# Substitutions in an antibody Fv modelled against a Streptomyces ANTAR domain-containing protein

Target, a Streptomyces ANTAR domain-containing protein: MRAGEVAWGDDLLDPAVVELRAEIARLRRGLSDRAVIDQALGMMMALVPCPHEQAGDLLMDVARRCGLSRREVAVALVATSEGSPFPEHLDHALRGALRRLHKAEGKS

Starting Fv: VH: QVQLQQSGAELVRPGTSVKISCKASGYTFMFQLIGWVKQRPGHGLEWIGDILLFSGSTNYNEKFKGKATLTADTSSSTAYMQLSSLTSEDSAVYFCATGHLFTDYWGQGTTLTVSS VL: DIQMTQSSSSFSVSLGDRTTITCKASEDVKGSVAWFQQKPGNAPRLLISGAKNLQTGVPSRFSGSGSGKDYTLSITSLQTEDVATYYCQQTQSPNDTFGGGTKLEIK

Modelled complex:
């Protein structure tokens, strides 16, 4: 029995409760990651502008070019709405991604 | 409807500078490139460079580094090109256009005449 | 940088005929070619992107083809409004380059 356990007593030592808490933490992290990615996609959809699928392509293109996850790029994009500067290497990649996107838009 | 409106024709002396404007209206392209193109008779179209309105970041044709300086005012959706140390070789029509491929939106052109 | 060469600077072609305008790249541009039409006193107009993709509002008598280094703009059933200069542009490299232009005249 572990000292320092809270009001729930032995349920914090229960293997099933420990596993449930780990699962809750994983799910919360996944929701947070998806939220910031959705915010970045919304920014691109409004400010390029472009459809949702093209916004996804832009985000992936920047991420791949920089060797970053989509989440990391999304965090940097969303931070600009709060006044943070956009990192130069991401800006360079975004310029390239925008050029490639416009080539694809010529297909109609 | 998106329109790019450029500033008017300029007649200037060699050795001076000029600043040409390109105002976007009808829609804001914060995540778009504004490109600049030079056209002289007998020389066709030359890409000068572009600017991303969102960040003000620029990319230049190496031929125009030191000649052209691209800036933007994001609050007014206006891009600027300054041409310095003007010579007769700079006499041309200058266009702005949205995006790298100059897709749907071109300015009307600005005629620059450099004469002594 | 990639150079784009349009070998003919001008043609005269009869109304209603077919014509082709060619453009050769100094290296493989992998279909990243655009075609523009420019009439005197006007800005260029995008006709074709990605070598083959006709832009909205461009008449179907215009078409593009090619691969590698060799690209062609074709105009069938030429009309009087097609009198213009035509430019190709490569977009494979970050620094765009244009061909020298081909002026099309009718007669």
């Amino acid at each position: 029995m572990r000292a320092g356990e809270v009001a729930w007593g032995d349920d914090l030592l229960d293997p099933a409760v420990v596993e449930l808490r780990a699962e809750i933490a994983r799910l919360r992290r996944g929701l947070s990651d998806r939220a910031v990615i959705d915010q970045a996609l919304g920014m691109m959809m409004a400010l390029v502008p472009c459809p949702h699928e093209q916004a996804g392509d832009l985000l992936m293109d920047v991420a791949r070019r920089c060797g970053l996850s989509r989440r990391e790029v999304a965090v940097a994009l969303v931070a600009t709405s709060e006044g943070s500067p956009f990192p130069e290497h991401l800006d360079h990649a975004l310029r390239g991604a925008l050029r490639r996107l416009h080539k694809a838009e010529g297909k109609s | 409807q998106v329109q790019l409106q450029q500033s008017g024709a300029e007649l200037v002396r060699p050795g001076t500078s000029v600043k040409i404007s390109c105002k976007a209206s009808g829609y804001t392209f914060m995540f778009q490139l504004i490109g600049w193109v030079k056209q002289r008779p007998g020389h066709g179209l030359e890409w000068i460079g572009d600017i991303l309105l969102f960040s003000g970041s620029t990319n230049y044709n190496e031929k125009f580094k030191g000649k052209a300086t691209l800036t933007a005012d994001t609050s007014s959706s206006t891009a600027y090109m300054q041409l310095s140390s003007l010579t007769s070789e700079d006499s041309a029509v200058y266009f702005c256009a949205t995006g790298h491929l100059f897709t749907d939106y071109w300015g009307q052109g600005t005629t620059l005449t450099v004469s002594s | 940088d990639i150079q784009m060469t349009q070998s003919s600077s001008s043609f005269s072609v009869s109304l209603g005929d077919r014509t082709t305008i060619t453009c050769k790249a100094s290296e493989d541009v992998k279909g990243s070619v655009a075609w523009f039409q420019q009439k005197p006193g006007n800005a260029p107009r995008l006709l074709i992107s990605g070598a083959k993709n006709l832009q909205t509002g461009v008449p179907s008598r215009f078409s593009g083809s090619g691969s590698g280094k060799d690209y062609t703009l074709s105009i069938t059933s030429l009309q009087t409004e097609d009198v213009a200069t035509y430019y190709c542009q490569q977009t494979q490299s970050p620094n765009d380059t244009f061909g020298g232009g081909t002026k099309l005249e009718i007669k």

The site is largely helical. It combines a hydrophobic patch around Met44, Leu47, Val48 and Leu77 with a helix bearing Asp91, Arg95, Arg99 and His102. Antibody residues carry the prefix H: (heavy) or L: (light) and are numbered sequentially along each chain, while target residues have no prefix.

All structures are modelled, and every effect comes from a computed assessment of the interface rather than a measurement. Each variant is built on and compared with the incumbent, the best design so far.

## 1. CDR-H2, CDR-H3 and CDR-L2

H:Asp50→Ser/H:His100→Ile/L:Thr56→Arg greatly reduces predicted binding. In the incumbent, H:Asp50 forms salt bridges with Arg95 and Arg99, H:His100 hydrogen-bonds to Arg99, and L:Thr56 grazes Ser108. The variant cannot be placed reliably, but removing partners of the arginines is a plausible cause.

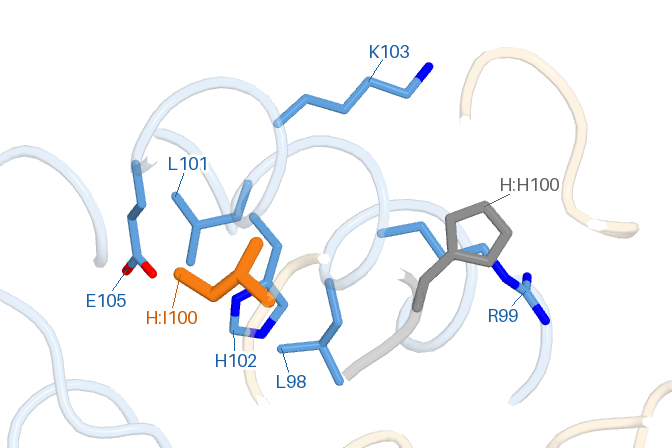
H:His100→Ile overlaid on the earlier pose near Arg99 and His102, with the old side chain gray, the new one orange and target residues blue. In every panel, a dashed line is a polar contact in that particular model; the text goes by what most predictions agree on, which may be fewer bonds.

## 2. CDR-H1 and CDR-L3

H:Tyr27→Asp/H:Phe31→His/L:Thr91→Ser ranks far worse, with no dependable pose. The original H:Phe31 rests against Met44, Leu47, Val48 and Leu77, whereas the other two positions make little or no contact. A polar imidazole probably suits this hydrophobic patch poorly.

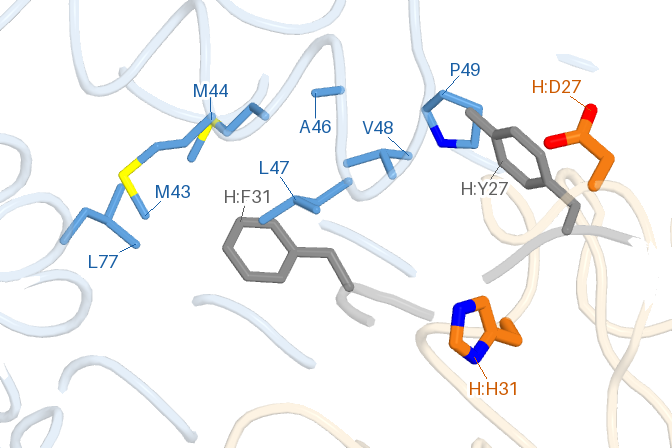
H:Phe31→His and H:Tyr27→Asp overlaid on the earlier pose near Met44, Leu47, Val48 and Leu77.

## 3. CDR-H1 and CDR-H2

With H:Phe29→Gln/H:Asn59→Thr, the modelled interaction gets weaker, and the pose is uncertain. H:Phe29 covers Val48 and Pro49 in the incumbent, while H:Asn59 only brushes Arg95. Replacing a nonpolar ring with an amide is the likelier problem.

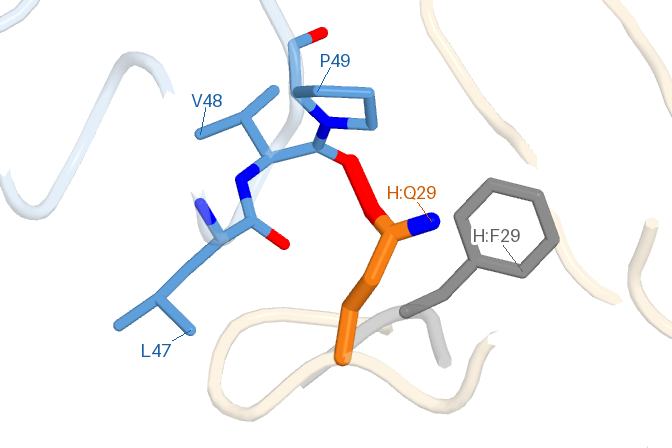
H:Phe29→Gln with Leu47, Val48 and Pro49.

## 4. CDR-H1, CDR-H2 and the light framework

H:Gln32→Lys/H:Thr58→Glu/L:Ser49→His ranks much worse and yields no credible pose. H:Gln32 originally hydrogen-bonds to His102 and the Val48 backbone; the other two residues are peripheral. Lysine cannot accept a hydrogen bond as glutamine can, and its charge may be unwelcome on this basic surface.

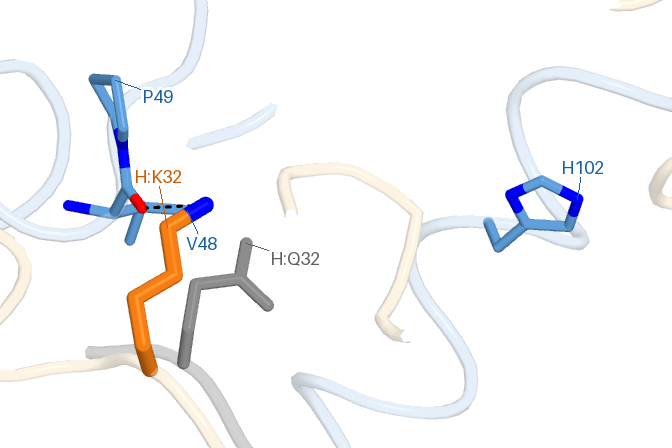
H:Gln32→Lys with Val48, Pro49 and His102.

## 5. CDR-H1 and CDR-L3

H:Met30→Leu/L:Thr91→Phe greatly improves predicted binding and becomes the incumbent. H:Leu30 keeps methionine's packing against Leu47 and adds a backbone-to-backbone hydrogen bond with it. Where threonine scarcely reached Lys103, L:Phe91 lies against it and hydrogen-bonds through its backbone to Arg99.

L:Ser93 also gains a backbone bond to Arg99, while H:His100 and H:Leu101 pack against Pro49 and Cys50, respectively. The pair appears to seat both chains more closely, though the two contributions cannot be separated.

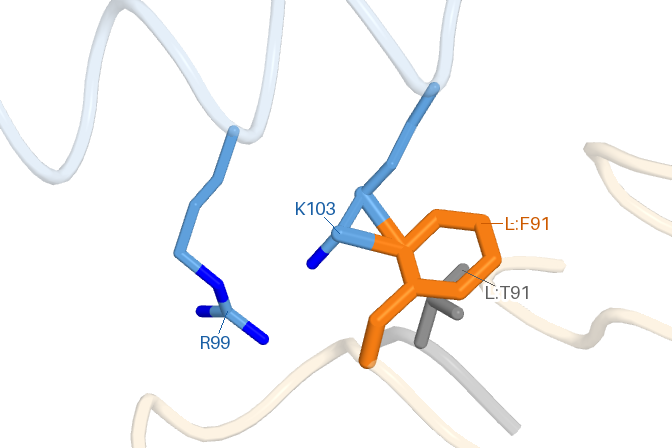
L:Thr91→Phe with Arg99 and Lys103.

## 6. CDR-H1 and CDR-H2

Predicted binding falls sharply with H:Phe29→Arg/H:Leu52→Tyr. The incumbent packs H:Phe29 against Pro49 and H:Leu52 against Arg95. Adding a charge and a hydroxyl at these nonpolar contacts may be costly, but without a reliable pose neither can be singled out.

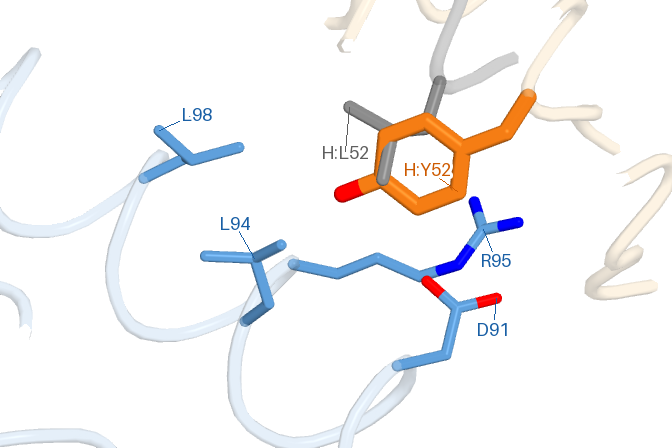
H:Leu52→Tyr with Asp91, Leu94, Arg95 and Leu98.

## 7. CDR-H2, CDR-H3 and CDR-L3

H:Leu52→Thr/H:Phe102→Tyr/L:Pro94→Thr ranks far worse. The short H:Thr52 gives up packing against Arg95 and merely grazes Asp91. H:Tyr102 loses phenylalanine's contact with Glu105, and L:Thr94 trades a marginal contact with Arg99 for one with Arg95. H:His100 also stops packing against Pro49, so a general loss of packing probably explains the decline.

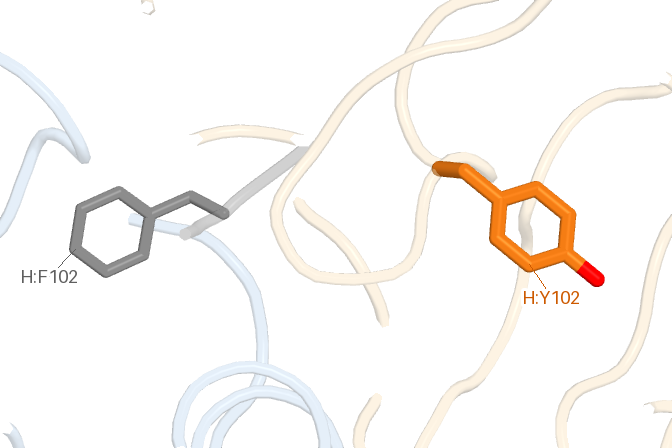
H:Phe102→Tyr with the old binder overlaid on the new pose and no target residue near enough to draw.

## 8. CDR-H2 and CDR-H3

The modelled interaction gets much weaker with H:Ser57→Ala/H:Asn59→Ser/H:His100→Asp, and no trustworthy pose emerges. Alanine lacks the hydroxyl that H:Ser57 offers to Asp91 and Arg95, and aspartate is a poor substitute for the histidine that packs against Pro49 and bonds to its backbone. Either change probably matters more than that at H:Asn59, which hardly meets Arg95.

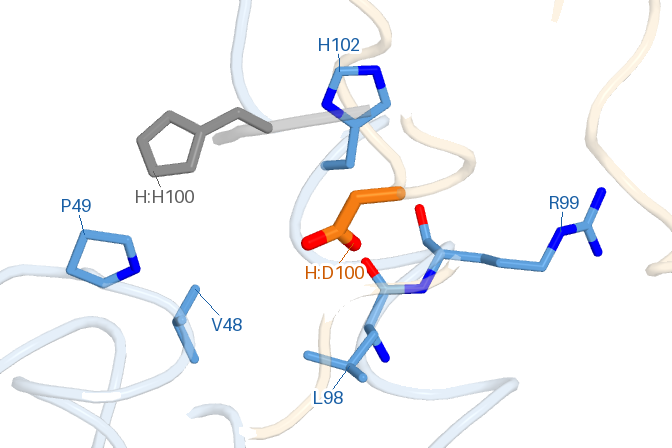
H:His100→Asp overlaid on the earlier pose near Val48, Pro49 and His102.

## 9. CDR-H1 and CDR-L2

H:Phe29→Ser/L:Gly50→Ala/L:Asn53→Ser strongly reduces predicted binding. H:Ser29 replaces packing against Pro49 with hydrogen bonds to the Leu47 and Val48 backbone, and H:Tyr27 takes up contact with Pro49. However, H:Leu30 and H:Phe31 lose their backbone bonds to Leu47, and H:Leu30 its packing too, suggesting that the loop is unseated. L:Ala50 remains marginal, while L:Ser53 contacts Glu105 instead of Lys107.

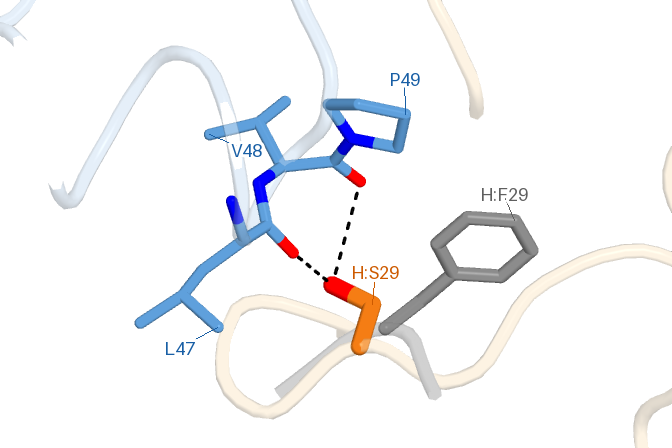
H:Phe29→Ser with Leu47, Val48 and Pro49.

## 10. CDR-H1 and CDR-H3

H:Thr28→His/H:Leu101→Phe ranks worse. H:Leu101 packs against the target's Cys50 and Leu101, but phenylalanine makes no stable contact, perhaps because its ring does not fit. H:His28 stays peripheral, and H:Phe31 exchanges contact with Leu98 for Met43.

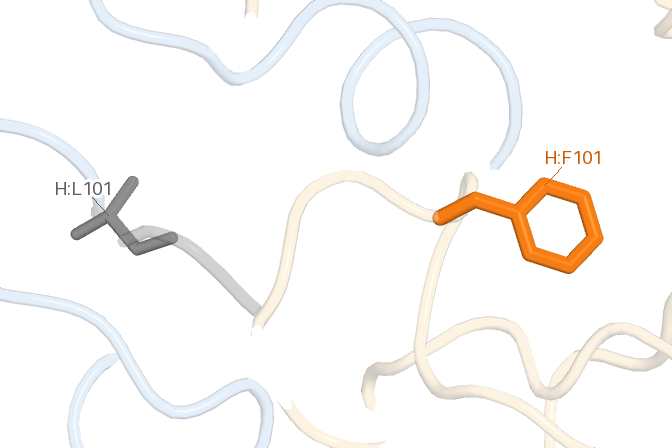
H:Leu101→Phe with the old binder overlaid on the new pose and no target residue within drawing range.

## 11. CDR-L2 and CDR-L3

With L:Thr56→Leu/L:Phe91→Gln/L:Asp96→Lys, predicted binding is greatly reduced. L:Gln91 loses the Arg99 backbone bond and most contact with Lys103, while L:Lys96 replaces a salt bridge to Arg99 with a like charge. L:Ser93 also releases Arg99, H:Leu101 leaves Cys50, and L:Leu56 makes no lasting contact. CDR-L3 appears to lose its hold on the basic helix.

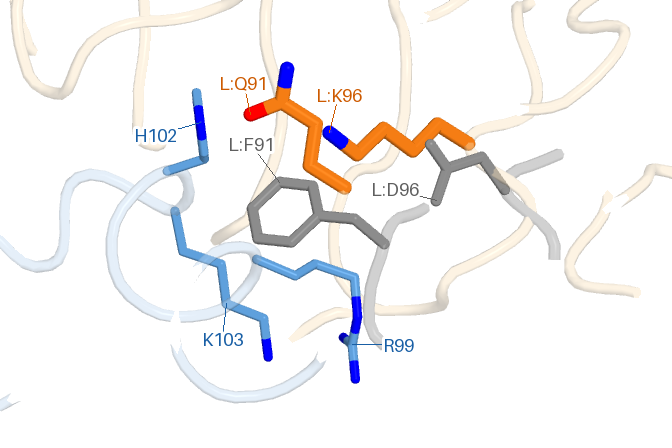
L:Phe91→Gln and L:Asp96→Lys with Arg99, His102 and Lys103.

## 12. CDR-H1 and CDR-H3

H:Phe31→Thr/H:Asp104→His ranks far worse and leaves the pose unresolved. H:Asp104 has no consistent target contact in the incumbent, so suspicion falls on position 31. Threonine is probably too small and polar for the hydrophobic patch, where phenylalanine now also reaches Leu98.

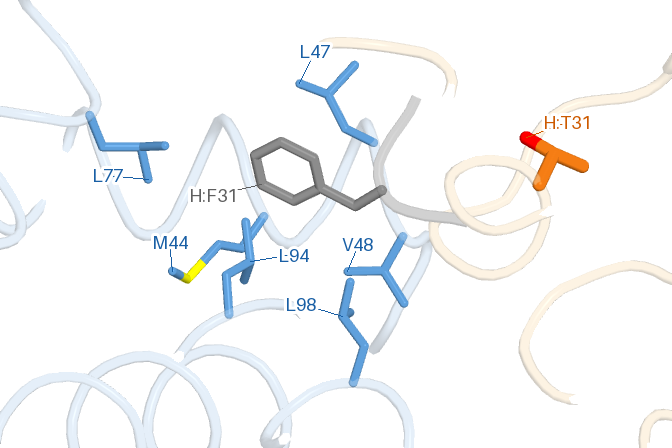
H:Phe31→Thr overlaid on the earlier pose near Met44, Leu47, Val48, Leu77 and Leu98.

## 13. CDR-H1 and CDR-L3

H:Tyr27→Trp/L:Phe91→Leu weakens the modelled interaction. L:Leu91 preserves the backbone bond to Arg99 but not the packing against Lys103, and H:Leu101 loses Cys50. H:Trp27 gains only a glancing contact with Ala46. A broad ring at light position 91 may cover lysine's aliphatic stem better than leucine does.

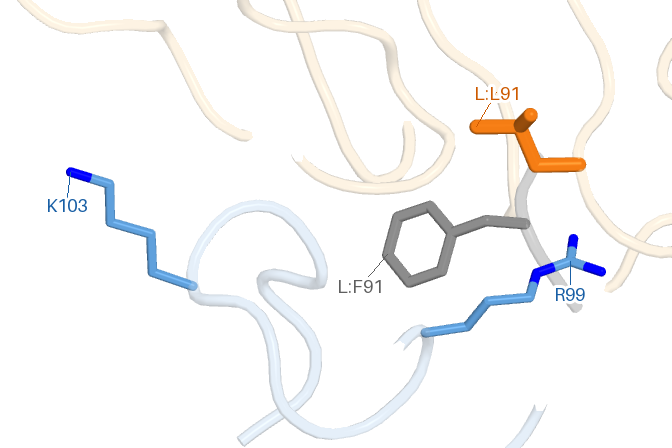
L:Phe91→Leu with Arg99 and Lys103.

## 14. CDR-H1, CDR-H2 and CDR-H3

H:Phe31→Leu/H:Thr58→Asp/H:His100→Leu ranks much worse. H:Leu31 retains most of phenylalanine's contacts, trading Leu98 for Met43, and H:Asp58 stays marginal. H:Leu100, however, loses both the packing and the hydrogen bond at Pro49.

H:Tyr27 picks up Pro49 and H:Leu101 switches from Cys50 to His102, but H:Leu33 and H:Leu52 no longer pack against Arg99 and Arg95. Hydrophobicity alone seems insufficient to replace the two rings.

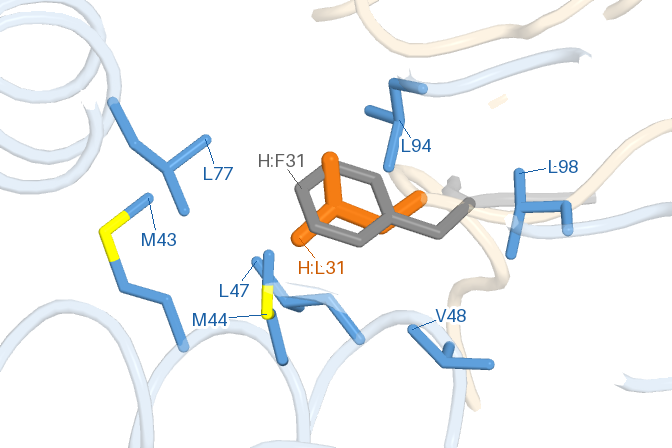
H:Phe31→Leu with Met43, Met44, Leu47, Val48, Leu77 and Leu98.

## 15. CDR-H2, CDR-H3 and CDR-L3

H:Leu52→Phe/H:Leu101→Ala/L:Asp96→Leu strengthens the modelled interaction and replaces the incumbent. Where leucine packed only against Arg95, H:Phe52 spans Asp91, Leu94, Arg95 and Leu98. H:Ala101 meets His102 instead of the target's Cys50 and Leu101, and L:Leu96 gives up the Arg99 salt bridge.

The pose shifts, bringing H:Phe29 onto Leu47 and adding hydrogen bonds from the L:Lys30 backbone to Lys103 and from L:Ser49 to His102. H:Leu33 and L:Ser93 lose their interactions with Arg99, and H:His100 its packing against Pro49. Broader coverage of the helix plausibly outweighs these losses, although no substitution is isolated.

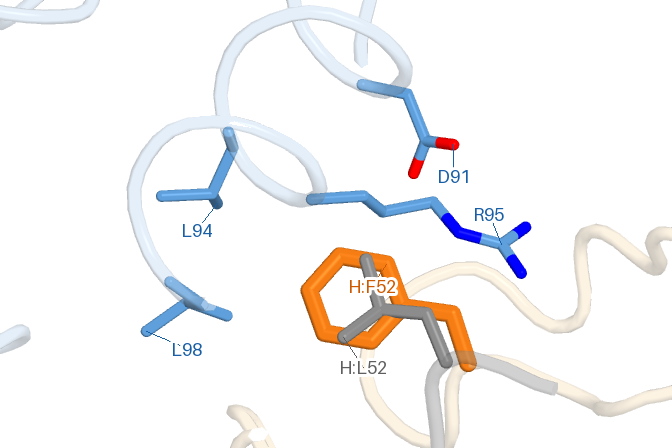
H:Leu52→Phe with Asp91, Leu94, Arg95 and Leu98.

## 16. CDR-H1 and CDR-H3

Predicted binding is reduced by H:Phe29→Ile/H:Thr103→Ser. Isoleucine only skims Leu47, Val48 and Pro49, which phenylalanine covers, while heavy position 103 remains marginal at His102. H:Tyr27 gains Pro49 and H:Phe31 swaps Leu94 for Met43, but the H:Asp50–Arg95 salt bridge and H:Ala101–His102 contact disappear. The flat ring at position 29 may help position the whole heavy chain.

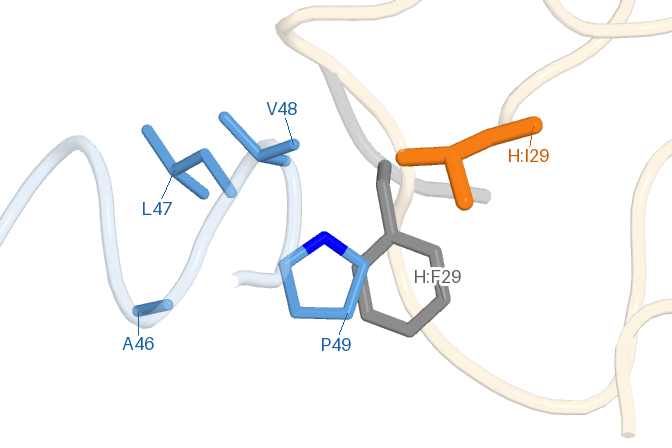
H:Phe29→Ile with Leu47, Val48 and Pro49.

## 17. CDR-H3 and CDR-L3

H:Phe102→Gly/L:Pro94→Asp ranks better and is carried forward. L:Asp94 converts proline's packing against Arg99 into a salt bridge. Neither residue at heavy position 102 makes a persistent target contact, but H:His100 now packs against the target's Leu101 and hydrogen-bonds to Glu105, and H:Asp104 bonds to His102. Glycine may let CDR-H3 settle closer, though the gain belongs to the pair.

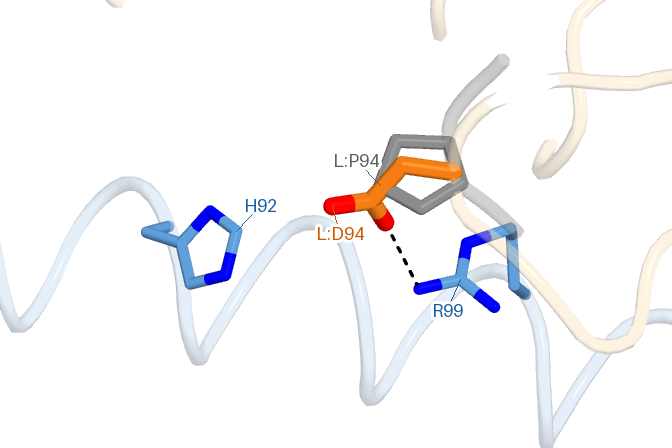
L:Pro94→Asp with His92 and Arg99.

## The resulting design

Variant 17 is the best overall, ranking far better than the start with a confidently predicted interface. It carries H:Met30→Leu/H:Leu52→Phe/H:Leu101→Ala/H:Phe102→Gly/L:Thr91→Phe/L:Pro94→Asp/L:Asp96→Leu.

Final Fv: VH: QVQLQQSGAELVRPGTSVKISCKASGYTFLFQLIGWVKQRPGHGLEWIGDIFLFSGSTNYNEKFKGKATLTADTSSSTAYMQLSSLTSEDSAVYFCATGHAGTDYWGQGTTLTVSS VL: DIQMTQSSSSFSVSLGDRTTITCKASEDVKGSVAWFQQKPGNAPRLLISGAKNLQTGVPSRFSGSGSGKDYTLSITSLQTEDVATYYCQQFQSDNLTFGGGTKLEIK

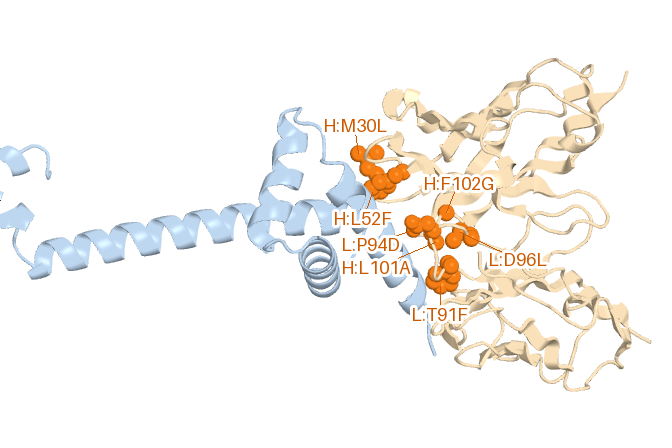
The final complex, with the target pale blue, the binder pale orange and side chains that differ from the start as orange spheres.

## What the predictions favor

Because substitutions come in groups, each positional preference is an inference. The predictions favor phenylalanine at H:29 and H:31 over the hydrophobic patch, with H:Leu30 and H:Phe31 backbone-bonded to Leu47 and H:Phe54 covering Leu77, Thr80 and Phe86. Further rings at H:52 and L:91 lie along the helix, against Arg95 and Lys103.

The charged residues on that helix suit complementary partners: H:Asp50 for Arg95, L:Asp94 for Arg99, and H:Ser55 and H:Ser57 for Asp91. H:Gln32 and H:His100 supply hydrogen bonds to the Val48 backbone, and small residues at H:101 and H:102 accompany the best pose.

The changes to avoid are smaller or polar replacements for the phenylalanines at H:29, H:31 and L:91, loss of H:His100, added bulk at H:101, and positive charge facing Arg99.